# Redesigning a nanobody against a Mor transcription activator domain-containing protein

The target is a Mor transcription activator domain-containing protein from Muribaculaceae.

Target sequence: MKIFEILNIHRELLNRLYASGVRLEDARYIDLYTDYSRMLGEGEKVSYIVVMLSEKYGVSERKVYSLIKRFQ

Starting nanobody, numbered sequentially along the chain: EVQLQASGGGLVQAGGSLRLSCAASRSLYDLLTFGWYRQAPGKQRELVASIFRGGKEYYPDSVKGRFAISRDNAENTVYLQMNSLKPEDTAVYYCNTYRRSLGRFWGQGTQVTVSS

Predicted structure:
């Protein structure tokens, strides 16, 4: 399926998401935030969780802290 | 499912050393991390060392410089070298792993007792 066709099919949803301040890139990190919440509930320290997610998702620790703050 | 077999615990004098081993039933390439945790009676379990698939190591300040984690990918085994042991290090030590899906698996514990 071509990129234009995907965007056109979901136009109304995309417009609502943009109006709410959601970025398309945010969808790439839903699983990261789910993992963060799980590890936090298991009693792991935030500093260790950040290292874990940085390693799993291939992003910097600074990026992980930024994503967590954004998704709260 | 991952099976973990921890061993190497025992009684040691303060200032001494021990090496713990944890053998995994699966290739280390399938696993994101190995961690060593400890739990003393009446206390919460705490992480003491972790090694990631890429080789990055993590230590809390309480053991940094005294404990060293390592692995042997050919033997699917992870080691914890514990040096300059103190009575406060007395605990049951558990190895644990996270798969890439963050499915978490624990081994049986091994007792470490440090006498003063």
């Amino acid at each position: 399926m071509k990129i234009f066709e995907i965007l056109n099919i979901h136009r109304e949803l995309l417009n609502r998401l943009y109006a709410s301040g959601v970025r398309l890139e945010d969808a790439r990190y839903i699983d990261l935030y789910t993992d963060y919440s799980r590890m936090l509930g298991e009693g792991e320290k935030v500093s260790y969780i950040v290292v874990m997610l940085s390693e799993k998702y291939g992003v910097s620790e600074r990026k992980v802290y930024s994503l967590i703050k954004r998704f709260q | 499912e991952v099976q973990l077999q921890a061993s190497g615990g025992g009684l040691v004098q303060a200032g001494g050393s021990l090496r713990l081993s944890c053998a995994a039933s699966r290739s280390l390439y399938d696993l994101l991390t190995f961690g060593w945790y400890r739990q003393a009676p009446g206390k919460q379990r705490e992480l003491v060392a972790s090694i990631f698939r890429g080789g990055k190591e993590y230590y809390p300040d309480s053991v940094k410089g005294r404990f060293a984690i390592s692995r042997d990918n050919a033997e699917n085994t992870v080691y914890l070298q514990m040096n300059s042991l103190k009575p406060e290090d007395t605990a049951v030590y558990y190895c644990n792993t996270y798969r890439r899906s963050l499915g978490r698996f624990w081994g049986q514990g091994t007792q470490v007792t440090v006498s003063s």

All structures and binding effects here are model predictions, and experiments might show something different.

## Y29S

The Y29S replacement in CDR1 seems to help predicted binding, and this variant becomes the working design. Neither side chain keeps a steady hold on the target, though the binder's nearby L32 now reaches target E55. Any benefit is probably indirect, perhaps through how the loop sits.

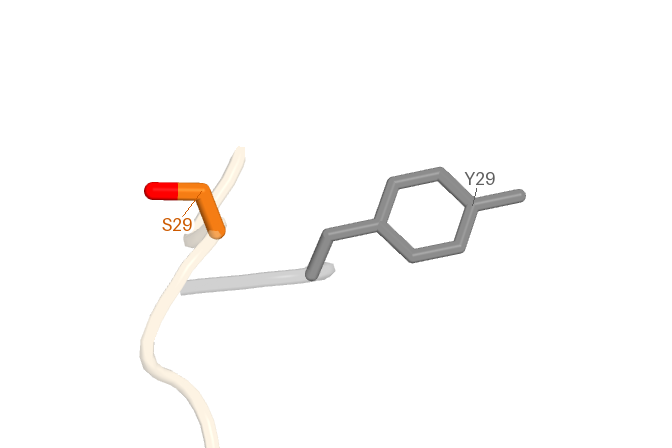
Y29S, with the old side chain gray and the new one orange; target residues, blue in these close-ups, are too distant to appear here. Dashes in these pictures mark polar contacts in a single prediction; the text counts only contacts that most of the models share.

## F52Y/Y58P/S101I/L102I

Carrying F52Y/Y58P in CDR2 and S101I/L102I in CDR3, the binder is predicted to fall far short of the working design. It can no longer be placed reliably on the target. Binder F52 and Y58 had covered target Y48 and V51, while L102 lay against target M39 and M52. With both patches altered, no single replacement can be blamed.

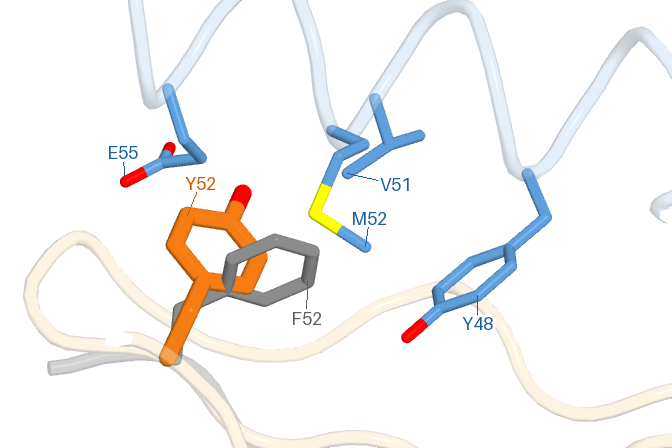
F52Y laid onto the earlier pose, beside target Y48, V51, M52 and E55.

## T33V

It would seem that T33V, in CDR1, leaves predicted affinity lower. Valine touches target M52 just as threonine does, but contacts slip elsewhere, including the hydrogen bond from binder Y98 to target E44. The two side chains are similar in shape, so the threonine hydroxyl may help organize its surroundings.

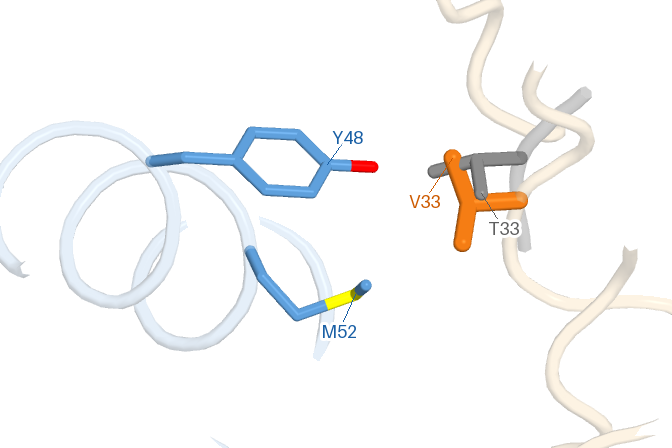
T33V with target Y48 and M52.

## F52N

The F52N replacement seems to hurt badly in the model, which finds no convincing way to dock the variant. The binder's phenylalanine had spread across target Y48, V51, M52 and E55. A small, polar asparagine presumably cannot cover this largely hydrophobic helical surface.

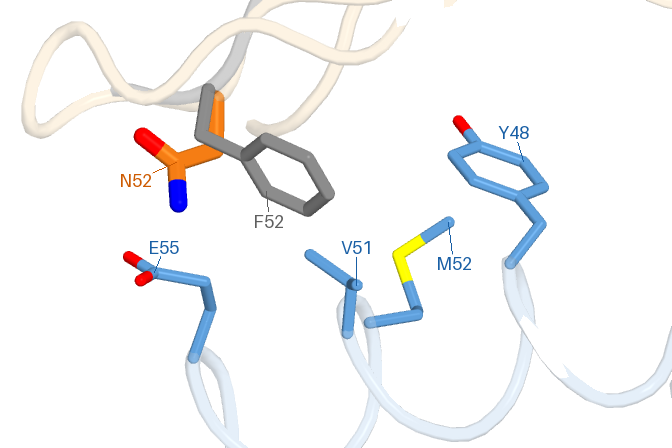
F52N superimposed on the earlier pose, with target Y48, V51, M52 and E55.

## L102D

With L102D, the binder is expected to perform far below the working design, and its placement becomes uncertain. The leucine had nestled among target D35, M39, M52 and K56. Aspartate would bring a charge between the methionines and near another carboxylate, which is probably costly.

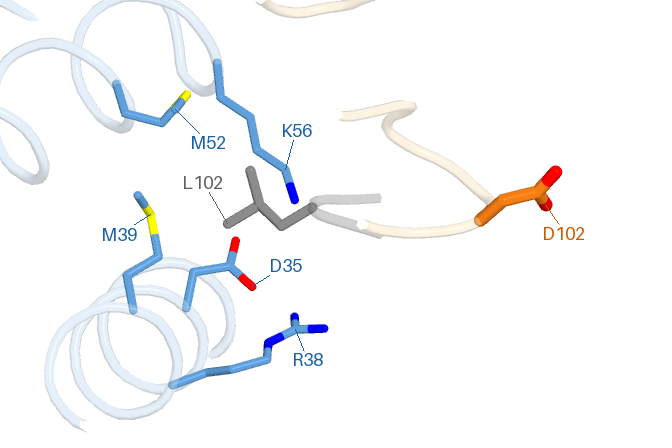
L102D laid onto the earlier pose, among target D35, R38, M39, M52 and K56.

## L32E

L32E, in CDR1, appears to lower computed affinity. The leucine had touched target M52, E55 and K56; glutamate keeps only K56, and without forming a salt bridge. Binder Y98 also loses its hydrogen bond to target E44. Nonpolar contact seems more useful here than an acid near the lysine.

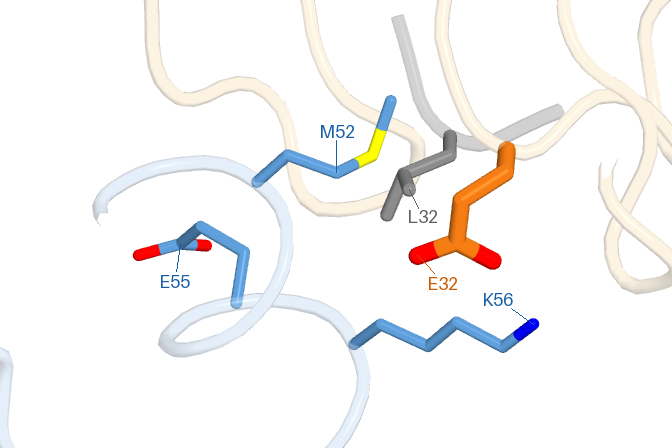
L32E with target M52, E55 and K56.

## L32A/T33N/F52L/L102G

Together, L32A/T33N/F52L/L102G seem to hurt modelled binding, although the complex still forms. Binder A32 only grazes target E55, L52 keeps target V51, M52 and E55 but loses Y48, and G102 has no lasting contact. New hydrogen bonds, from binder N33 to target Y48 and from the backbone of binder R53 and G54 to target E55, apparently do not repay the lost packing.

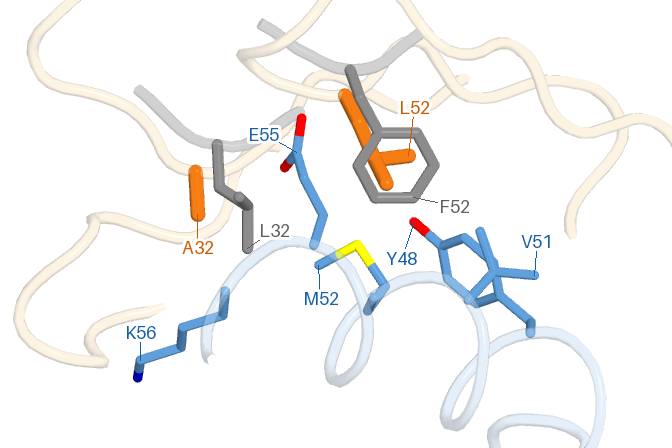
F52L and L32A with target Y48, V51, M52, E55 and K56.

## Y58S

The Y58S variant is predicted to bind far less well than the working design, with no dependable binding orientation. This CDR2 tyrosine had hydrogen-bonded to target S47 while resting against Y48 and V51. Serine keeps a hydroxyl but is probably too short for either job.

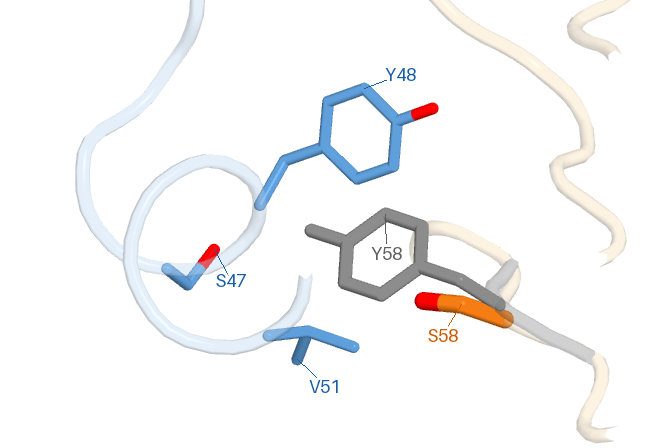
Y58S overlaid on the earlier pose, near target S47, Y48 and V51.

## L32M/S50R/Y98D/R100P

It would seem that L32M/S50R/Y98D/R100P, spanning all three CDRs, leaves predicted affinity much lower, and no clear complex emerges. Binder Y98 had hydrogen-bonded to target E42 and E44, which would likely repel aspartate. Proline could disturb the backbone hydrogen bond from binder R100 to target K56, and arginine could crowd target Y48. These possibilities cannot be separated here.

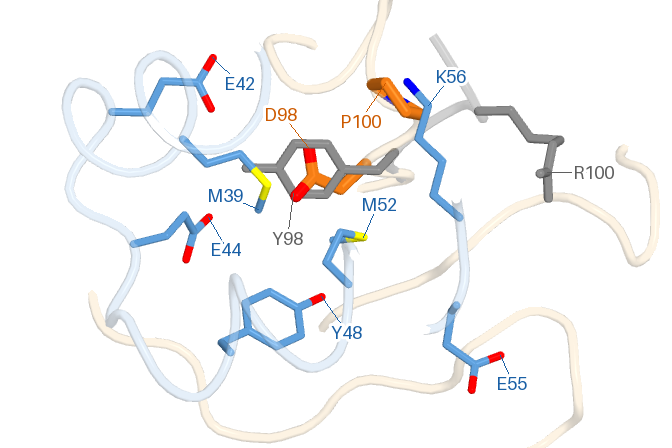
Y98D and R100P laid onto the earlier pose, with target M39, E42, E44, Y48, M52, E55 and K56.

## L102I

On its own, L102I seems to do severe damage to predicted binding, leaving the docking unresolved. Isoleucine is as hydrophobic as leucine but branches next to the backbone, so it may fit poorly against target M39 and M52 or strain CDR3. The earlier glycine-containing variant still docked, which suggests that an ill-fitting side chain can be worse than none, though that variant had other replacements too.

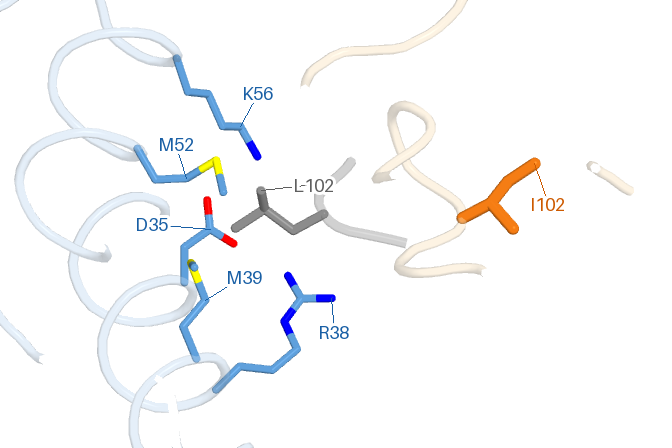
L102I superimposed on the earlier pose, among target D35, R38, M39, M52 and K56.

## S29Y/F34M/G54S/R104E

The binder carrying S29Y/F34M/G54S/R104E underperforms the working design in the model. Binder positions 29 and 34 stay off the interface, and S54 gains a hydrogen bond to target E55. In CDR3, R104E trades salt bridges with target E42 and E44 for one with R38 and puts like charges together at E42, while binder Y98 loses its hydrogen bonds to both glutamates. The charge reversal is a plausible cause, but the helpful Y29S is also undone.

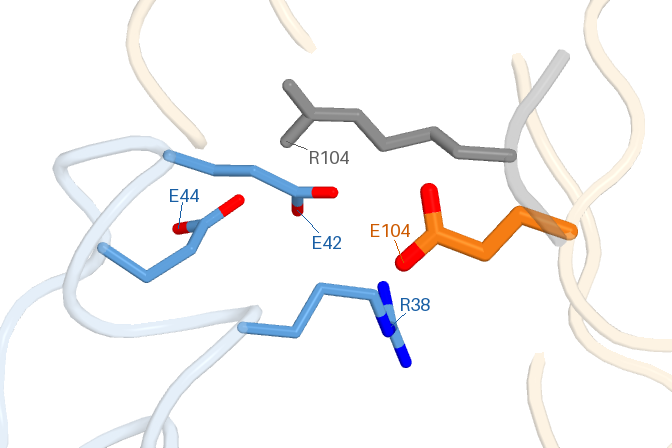
R104E with target R38, E42 and E44.

## S50R

Alone, S50R appears to leave computed affinity far lower, without a trustworthy binding mode. This small CDR2 serine had tucked against target Y48 and hydrogen-bonded to it. There is probably no room for arginine.

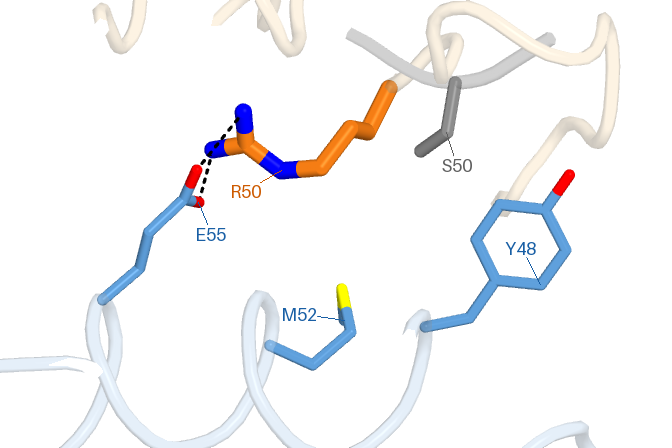
S50R with target Y48, M52 and E55.

## Y58L

The Y58L replacement seems to hurt greatly, and the predicted complex again becomes unreliable. Leucine offers target Y48 and V51 a hydrophobic surface, but it is not flat and cannot hydrogen-bond to S47. Since serine also fares poorly, the position may need tyrosine's combination of ring, reach and hydroxyl.

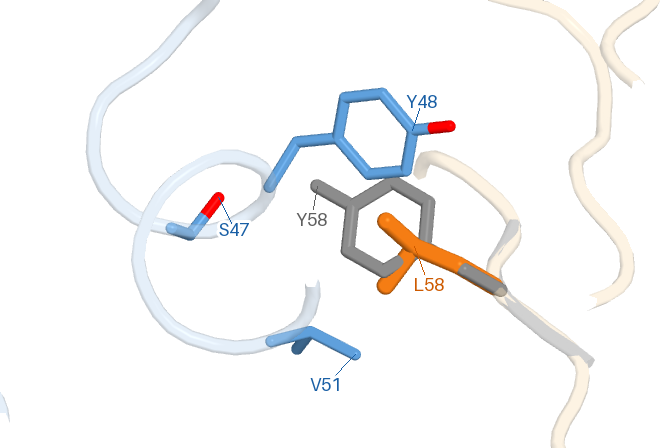
Y58L overlaid on the earlier pose, near target S47, Y48 and V51.

## G103E

With G103E in CDR3, the binder is predicted to outperform the working design, and the replacement is kept. Glycine had no steady contact, whereas glutamate brushes target R38, and binder R100 now leans on target K56. Meanwhile binder L32 loses target E55, and Y98 loses M39 and its hydrogen bond to E42. Charge complementarity with R38 may contribute, but no salt bridge appears and the contacts do not clearly explain the gain.

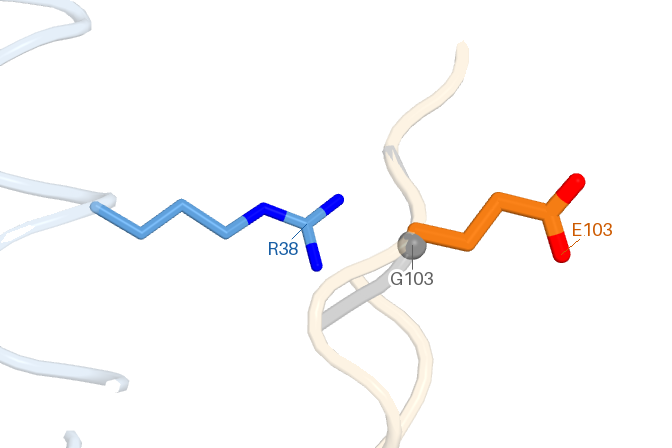
G103E with target R38.

## L32F

It would seem that L32F leaves predicted affinity about where it was, so the working design keeps leucine. The ring adds target E55 to the existing contacts with M52 and K56, and binder L102 settles against those latter residues too. This position apparently accepts a larger hydrophobe, but more contact need not mean better predicted binding.

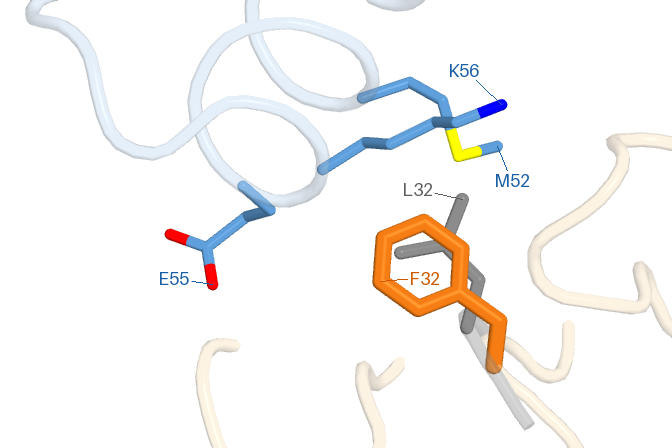
L32F with target M52, E55 and K56.

## S29Y/Y98H/E103G/R104H

Combined, S29Y/Y98H/E103G/R104H seem to hurt predicted binding severely, and the binder has no well-defined placement. Both earlier gains are reversed, but the starting design docked without them, which points toward the histidines. Binder Y98 had hydrogen-bonded to target E44, and R104 had formed salt bridges with E42 and E44. Shorter, mostly neutral histidines probably serve this acidic patch poorly.

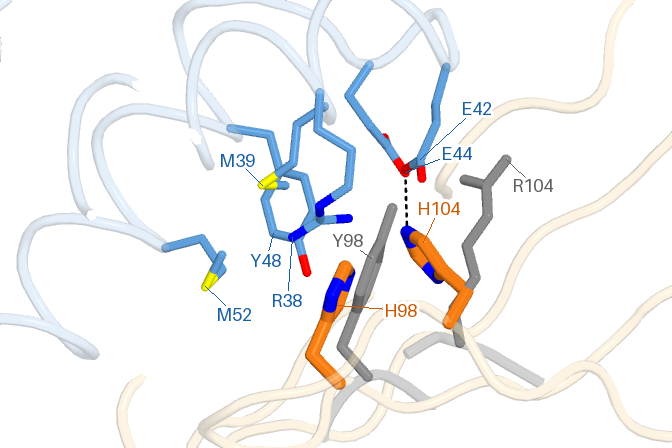
Y98H and R104H laid onto the earlier pose, with target R38, M39, E42, E44, Y48 and M52.

## L32F/G54S/K56R/Y98R

Carrying L32F/G54S/K56R/Y98R, the binder outperforms the working design in predicted binding, and all four replacements are kept. Binder R98 forms salt bridges with target E42 and E44 and lies along M39 and M52, while R104 gives up its bridge to E44. Binder F32 reaches target E55, S54 hydrogen-bonds to it, and R56 preserves the lysine's contacts with target V51 and E55 and its salt bridge to E61. Y98R is an attractive explanation, especially as L32F alone changed little, but no variant isolates it.

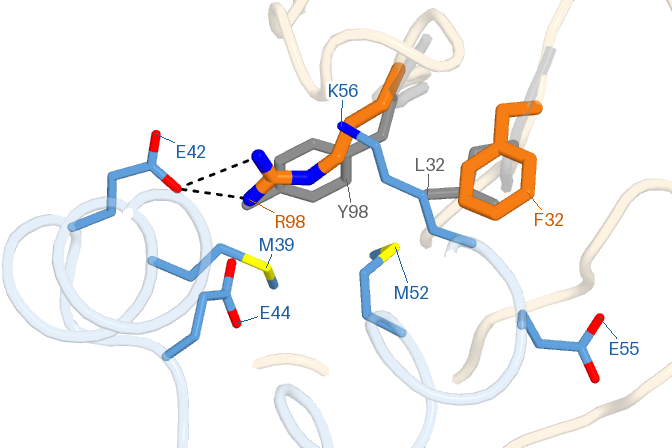
Y98R and L32F with target M39, E42, E44, M52, E55 and K56.

## The resulting design

The best design carries Y29S/L32F/G54S/K56R/Y98R/G103E. It is predicted to bind far better than the starting nanobody, with moderate confidence in the modelled interface.

Final sequence: EVQLQASGGGLVQAGGSLRLSCAASRSLSDLFTFGWYRQAPGKQRELVASIFRSGREYYPDSVKGRFAISRDNAENTVYLQMNSLKPEDTAVYYCNTRRRSLERFWGQGTQVTVSS

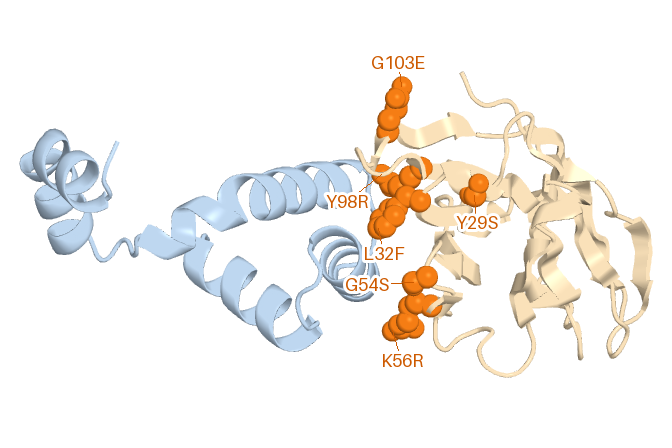
The final complex, with the target pale blue, the binder pale orange and the side chains that differ from the start as orange spheres.

## What this target wants

The predictions favor close, largely hydrophobic coverage of target M39, Y48, V51 and M52. On the binder, that means phenylalanine at 52, tyrosine at 58, leucine at 102 and either leucine or phenylalanine at 32, with a small serine at 50 and threonine at 33. Framework Y37 and L47 also meet target E44 and Y48, respectively, but are never varied.

Around that core, the model favors complementary charges: arginines at binder 98 and 104 facing target E42 and E44, a basic residue at 56 facing target E61, and glutamate at 103 near target R38. Serine at binder 29 is favored without touching the target, and serine at 54 offers a hydrogen bond to target E55. The individual preferences at 54, 56, 98 and 104 are less certain, since those positions change only in combinations.

The predictions argue against acids at binder 32 or 102, bulk at 50, shrinking the aromatics at 52 or 58, and probably acids or histidines facing the target's glutamate pair. Even conservative replacements such as T33V and L102I are disfavored, so shape appears to matter as much as chemical class.